The target is a thioredoxin domain-containing protein from Dothideomycetes, or possibly one domain of it: MAQPIPIQSPLHLRALLSSTPVVVADFHATWCGPCHAIAPIFSQLSTTNSTPSSIVFVKIDVDAQKEIAREYGVSAMPTFLVFKEGTVVETVRGANVPALKVVVERARAWGEEISRAKKSREEERKKAEETKKSGEGEEVKGEETTVSGSYGISKGSGWKMSLS

The starting binder is a nanobody of 118 residues: QVQLVETGGGLVQAGGSLRLSCATSGFIPNILFMGWYRQAPGKERELVASISPSGKTAYADSVKGRFTISRDNAKNTISLEMNSLKPDDTAVYYCNIYSLDNPENDNWGQGTQVTVSS

The two are predicted to dock like this:
Amino acid sequence: MAQPIPIQSPLHLRALLSSTPVVVADFHATWCGPCHAIAPIFSQLSTTNSTPSSIVFVKIDVDAQKEIAREYGVSAMPTFLVFKEGTVVETVRGANVPALKVVVERARAWGEEISRAKKSREEERKKAEETKKSGEGEEVKGEETTVSGSYGISKGSGWKMSLS
Amino acid sequence: QVQLVETGGGLVQAGGSLRLSCATSGFIPNILFMGWYRQAPGKERELVASISPSGKTAYADSVKGRFTISRDNAKNTISLEMNSLKPDDTAVYYCNIYSLDNPENDNWGQGTQVTVSS
């Protein structure tokens, strides 16, 4: 049962955005009555739709995360943002349940499409490896393949253009 | 419950280097990323570096260019190479694995002390 992930820092959000195709964010505050009213619905959407390879749901307390709220221009609560591969592609302002549900359906579809595309490229790589083994690659370098370590994905604070 | 064991800390002069290692036991499903955190006296614990299952990394601005996170899938470990250390890097360093099933991220090891003298 996957509840919305409470964001603890700007780096925490960046890490999730880089590891997950689609992220749906609830910007809220403890003093915000409409935020409390819609929170159970957002939680239900999270438990119904969360999938690590496709879509995750996060919650961002704007008072605890002022830098994040400022970066994305969130000045009214609740606000829901949908990130597709790190870029904001949908915004729902206010406790608008019908709009939120429509946007989440679209977000789930995007996450599934991206996940399918990744699976297709992995299957193509496996076919290429099989062809190489049967072809000129009979002198296969019997080297152990290690998973490559670290790569810097993003540098600095260019949040408006999340593509890196 | 998975156990996390951090090693590699110690006392080092400013400008020096250390390599931290983290061993994990047990299986963690639905991993979003693995990370190194630090906590200085009187401050909250903060994430300083992360690496995803696919190898994507992210770093706090204060450590970019100086710290490198890596993992070894064969040993089920993650490491943090720390170079050009500064007194401000003094803290207890913790590793952790952030998963969809534990969004509060509350399973911590003992950590390893890093002390950087000027």

The site centers on a target helix carrying Leu11, His12, Ala15, Leu16, Ser18 and Ser19, with Ile5, Pro52 and Val56 nearby. All three of the nanobody's binding loops, CDR1, CDR2 and CDR3, reach it. Residues are numbered sequentially along each chain, without an antibody numbering scheme, and every replacement is in the nanobody. All structures and outcomes here are predicted computationally, not measured by experiment.

## Trial 1: CDR2 and CDR3

What do T57I and E104L do to the starting design? They score far below it. Thr57 has no steady contact, and Glu104 only grazes the target's Pro6 and Gln8. With both made hydrophobic, no reliable binding pose emerges, which such light contacts do not explain.

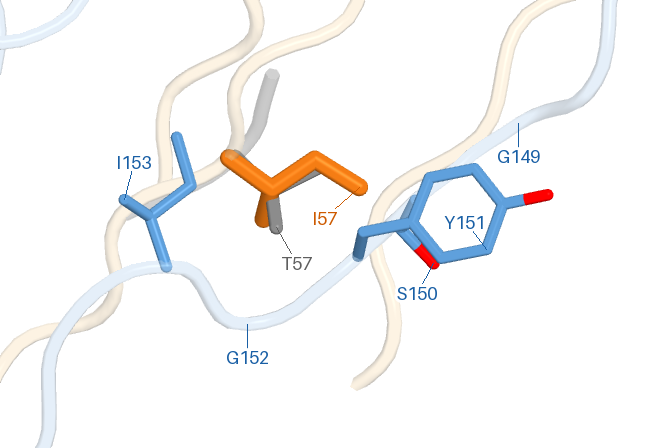
T57I, overlaid on the earlier pose near target Tyr151 and Ile153, with the old side chain gray, the new one orange and target residues blue. Dashes in these pictures mark polar contacts in a single prediction; the description keeps to bonds found in a majority of the models.

## Trial 2: Facing the helix

How do F33L and S50D fare? The calculation strongly disfavors them and cannot place the binder with confidence. Phe33 in CDR1 rests on the target's His12, Ala15 and Leu16, while Ser50 in CDR2 brushes Ala15. Leucine may cover this patch less well, or aspartate's charge may be costly beside it.

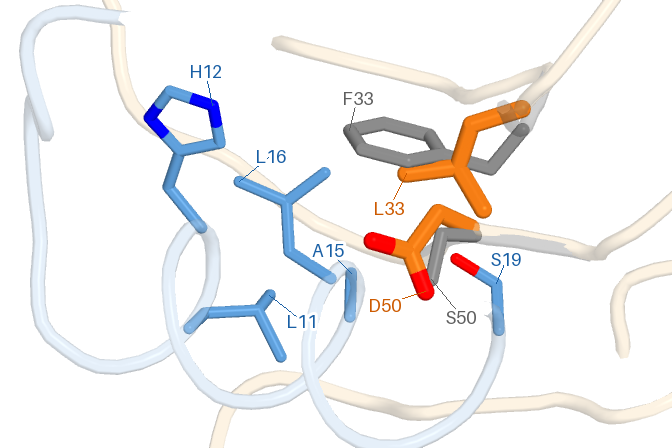
F33L and S50D, overlaid on the earlier pose near target His12, Ala15 and Leu16.

## Trial 3: A methyl group at each site

What about I28V and S52T? The pair scores above the start and becomes the best design so far. Position 28 in CDR1 has no steady contact either way. In CDR2, Ser52 packs against the target's Ser19, and Thr52 also reaches Ser18 as the pose shifts. Its extra methyl plausibly improves the fit, though neither replacement is tested alone.

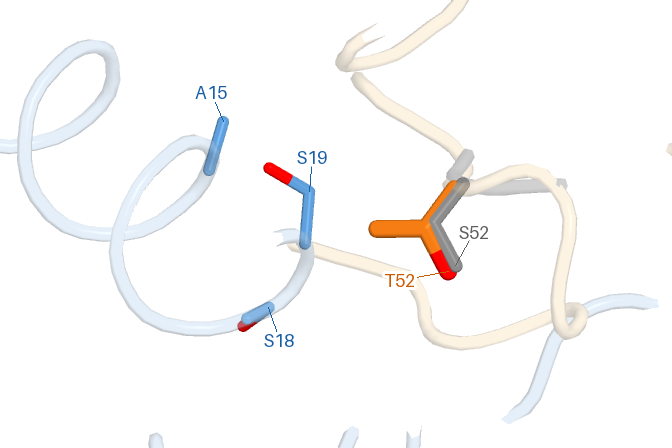
S52T beside target Ser18 and Ser19, with the old binder overlaid on the new pose.

## Trial 4: The same pair on a new background

Do F33L and S50D behave differently now? They again score far below the best design so far, with no dependable pose. The pair removes the ring covering the target's His12, Ala15 and Leu16, and puts a charge where Ser50 skims Leu11 and Ala15. Either could be responsible.

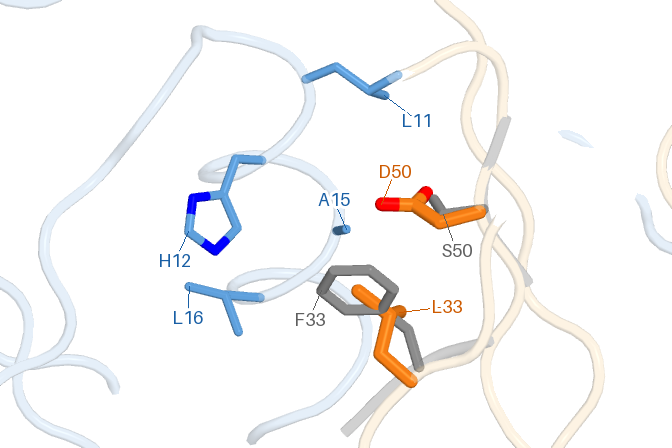
F33L and S50D, overlaid on the earlier pose near target Leu11, His12, Ala15 and Leu16.

## Trial 5: Rings in CDR3

What happens with Y98H and L100F? They are expected to enhance affinity, and both are carried forward. Tyr98 packs on the target's Ile5, whereas His98 only grazes His12. Phe100 keeps leucine's contacts with target Ala2, Ser50, Thr51 and Pro52 and adds Val56, perhaps filling this patch better. As the pose shifts, the binder's Leu47 gains target His12 and its Leu32 loses Pro52.

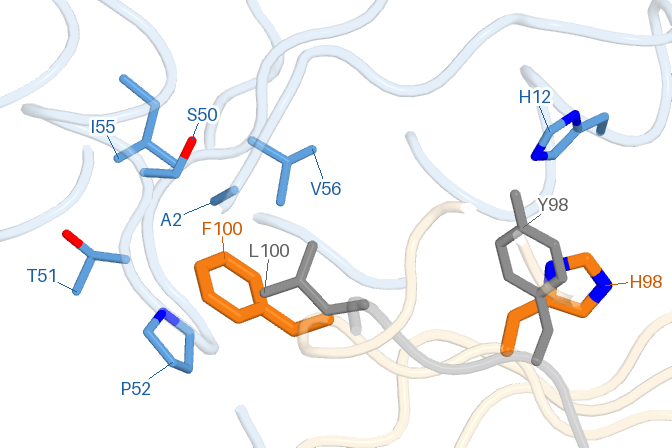
L100F and Y98H, with target residues including His12, Pro52 and Val56.

## Trial 6: Arginine and leucine

Where do K56R and F100L lead? They score about level with the best design so far and are not adopted. In CDR2, Lys56 brushes the target's Ser18, while Arg56 hydrogen-bonds to its backbone. Leu100 touches the same residues as Phe100, so the ring may not be essential. Gains elsewhere, including a hydrogen bond from binder Tyr37 to target Gln8, could mask a cost.

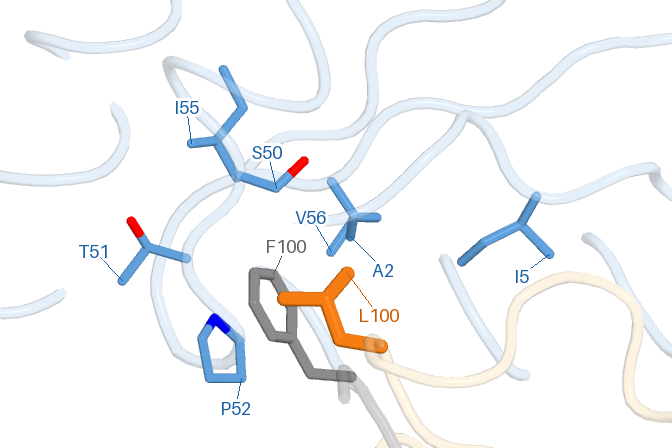
F100L, with target Ala2, Ser50, Thr51, Pro52 and Val56.

## Trial 7: Smaller polar side chains

How does the design respond to L32S and Y59Q? They are expected to hurt badly, and no convincing pose is found. Leu32 in CDR1 packs on the target's Leu16 and makes a backbone hydrogen bond to Ser19; Tyr59 in CDR2 makes one to Arg14. Serine probably offers Leu16 too little nonpolar surface, though glutamine may contribute.

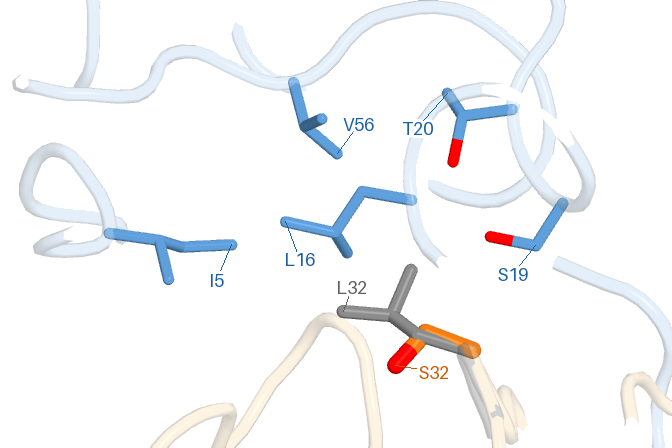
L32S, overlaid on the earlier pose near target Leu16 and Ser19.

## Trial 8: Phenylalanine at 32

And L32F with K56V? These are also strongly disfavored by the calculation, leaving the pose uncertain. Lys56 has only a glancing contact with the target's Ser18, so suspicion falls on Phe32. It is hydrophobic, but its ring may not fit leucine's place against target Leu16.

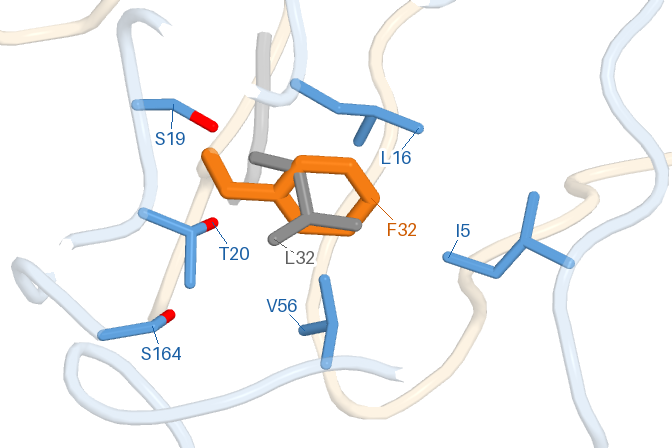
L32F, overlaid on the earlier pose near target Leu16, Ser19 and Val56.

## Trial 9: Tyrosines in CDR1

What comes of F27Y and L32Y? The variant scores far below the best design so far and cannot be reliably positioned. Phe27 has no steady contact to lose here, so a poor fit of Tyr32 near the target's Leu16 and Ser19 seems the likelier cause.

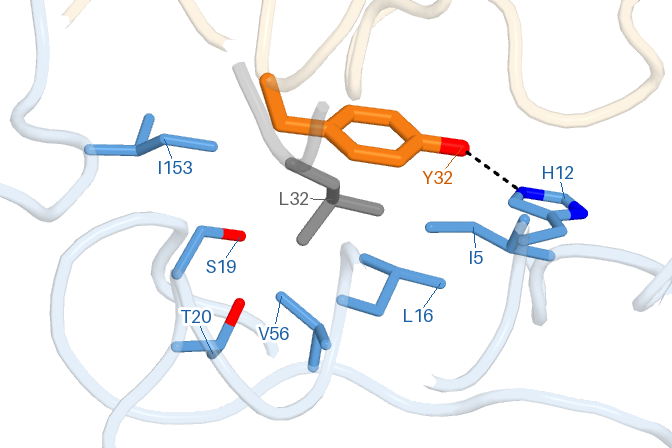
L32Y, with target His12, Leu16 and Ser19.

## Trial 10: Larger side chains

What do G26R in CDR1 and I97Y in CDR3 bring? They are expected to reduce affinity sharply. Neither position holds a steady contact before or after, although the pose shifts and binder Glu104 settles on target Pro6. The contacts leave this drop unexplained.

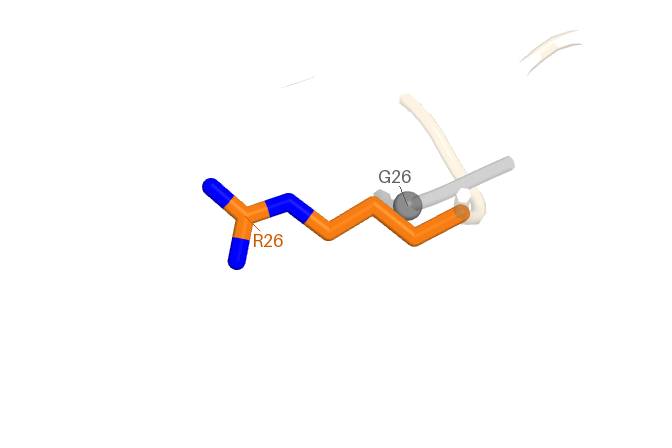
G26R, with the old binder overlaid on the new pose and no target residue close enough to draw.

## Trial 11: Neighbors in CDR1

How about N30S and I31P? The calculation disfavors them heavily and gives a different pose. Asn30 packs on the target's Pro52 and Ser164, and Ser30 keeps only Pro52. Ile31's contact with target Met161 is gone in Pro31. Proline restricts the backbone and lacks an amide hydrogen, so it may reshape the loop.

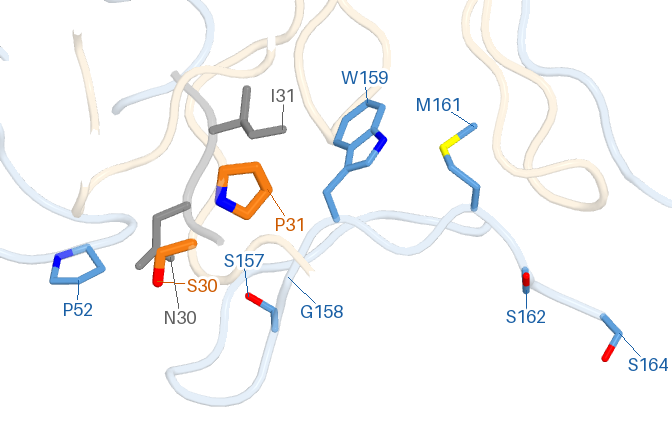
N30S and I31P, with target Pro52, Met161 and Ser164.

## Trial 12: An isomer at 32

What is the effect of N30Y and L32I? They score far below the best design so far. Ile32 retains the packing on target Leu16 and the backbone bond to Ser19, while Tyr30 keeps Pro52 but loses Ser164. Isoleucine's different branching or tyrosine's bulk may matter, but the contacts say little about so large a fall.

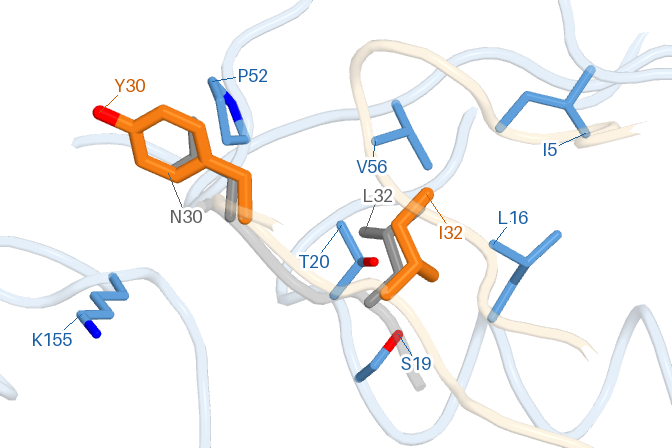
L32I and N30Y, with target Leu16, Ser19 and Pro52.

## Trial 13: Polar groups in CDR2

What follows from S54R and A58N? They are expected to help, and join the best design so far. Ser54 has no steady contact, and Arg54 just brushes the target's Tyr151 and Ile153. Ala58 grazes target Leu11, whereas Asn58 packs on Arg14 and hydrogen-bonds to Ser18. An amide suits this polar side of the helix, making it the likelier contributor.

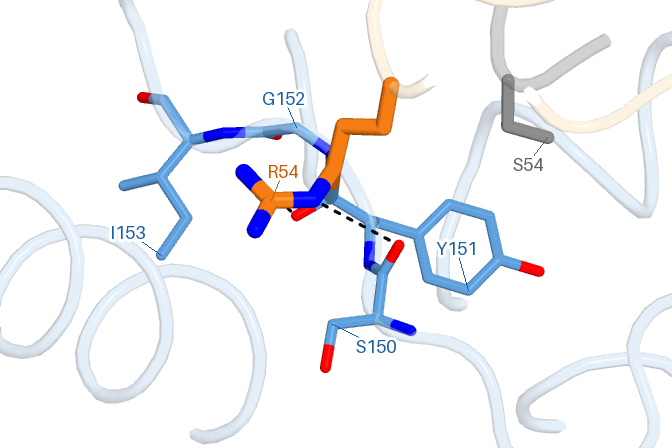
S54R, with target Tyr151 and Ile153.

## Trial 14: Both ends of CDR1

How do V28M and M34K compare? They score below the best design so far. In that design, Val28 skims Gly158 and Trp159 in the target's tail, and Met34 packs on Trp159. Both replacements lose these contacts, despite a new salt bridge from binder Arg54 to target Glu122. Charged lysine may be a poorer partner for tryptophan than methionine is.

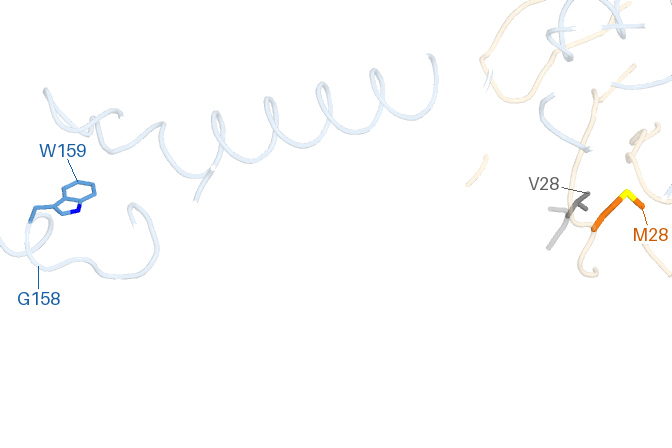
V28M, with target Gly158 and Trp159.

## Trial 15: Methionine and proline

What do F27M and I51P change? They are expected to hurt greatly, and the prediction settles on no trustworthy pose. Phe27 now lies against the target's Lys160, which methionine may cover less well. Ile51 has no steady contact, but proline there could distort CDR2 next to the binder's Thr52.

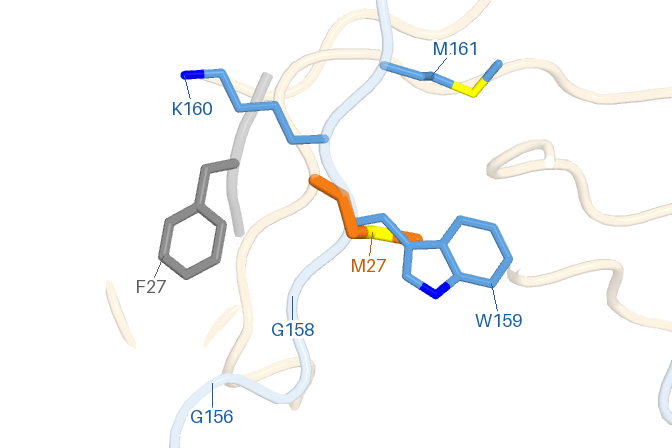
F27M, overlaid on the earlier pose near target Trp159, Lys160 and Met161.

## Trial 16: Leucine at 58

How do P29S and N58L turn out? The calculation strongly disfavors the pair. Position 29 in CDR1 has no steady contact in either form. Leu58 packs on the target's Arg14 and Ala15 but cannot make asparagine's hydrogen bond to Ser18, and binder Thr52 loses Ser18 too. This suggests the polar contact matters, although losing proline could also loosen CDR1.

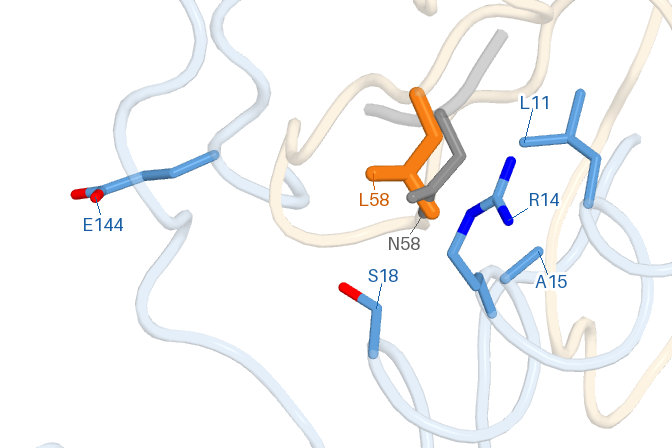
N58L, with target Arg14, Ala15 and Ser18.

## Trial 17: Aspartate at 32

What of V28I and L32D? They are expected to reduce affinity greatly, with no credible pose. Isoleucine restores the starting residue where Val28 lightly touches the target's tail. Aspartate is the more probable culprit, since it replaces a nonpolar partner for target Leu16 with a charge.

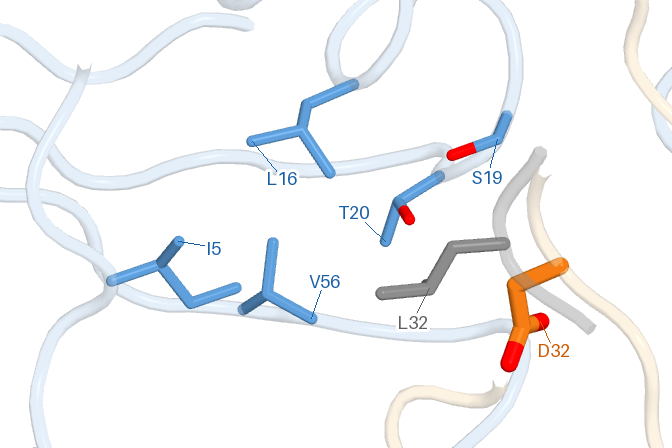
L32D, overlaid on the earlier pose near target Leu16 and Ser19.

## Trial 18: Longer side chains in CDR2

How are S50N and T57R received? They score below the best design so far and are not kept. Ser50 skims the target's Leu11 and Ala15, while Asn50 packs on Ala15; position 57 has no steady contact either way. The shifted pose adds contacts, including a hydrogen bond from binder His98 to target His12, so the reason for the decline is unclear.

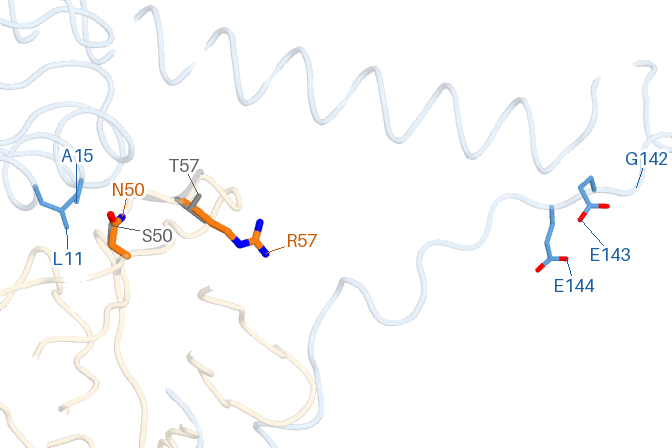
S50N and T57R, with target Leu11, Ala15 and Glu144.

## What this target wants

The best design overall carries I28V, S52T, S54R, A58N, Y98H and L100F. It scores far above the start, with a confidently predicted interface, and its sequence is: QVQLVETGGGLVQAGGSLRLSCATSGFVPNILFMGWYRQAPGKERELVASITPRGKTNYADSVKGRFTISRDNAKNTISLEMNSLKPDDTAVYYCNIHSFDNPENDNWGQGTQVTVSS

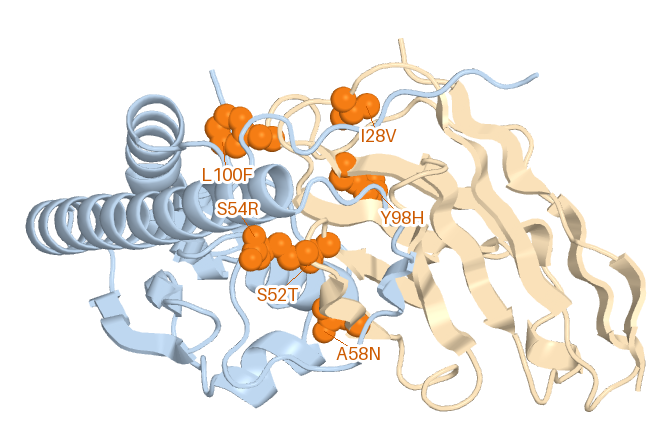
The final complex, with the target pale blue, the binder pale orange and side chains that differ from the start as orange spheres.

The predictions favor nonpolar cover for the target's helix: binder Leu32 on Leu16, Phe33 across His12, Ala15 and Leu16, and framework Leu47 on Leu11 and His12. Along the helix's polar side they favor Thr52 against Ser18 and Ser19, and Asn58 hydrogen-bonding to Ser18. Position 100 suits phenylalanine, or possibly leucine, against the target's Pro52 and Val56. In the final model, binder Phe27, Ile31 and Met34 also hold Trp159 and Lys160 in the target's tail.

Because replacements come in pairs, individual effects remain inferences. Still, every variant that replaces Leu32 scores far lower, whether the substitute is small, aromatic, isomeric or charged. The predictions also favor keeping Ser50 small and neutral, and avoiding proline at 31 or 51, lysine at 34 and leucine at 58.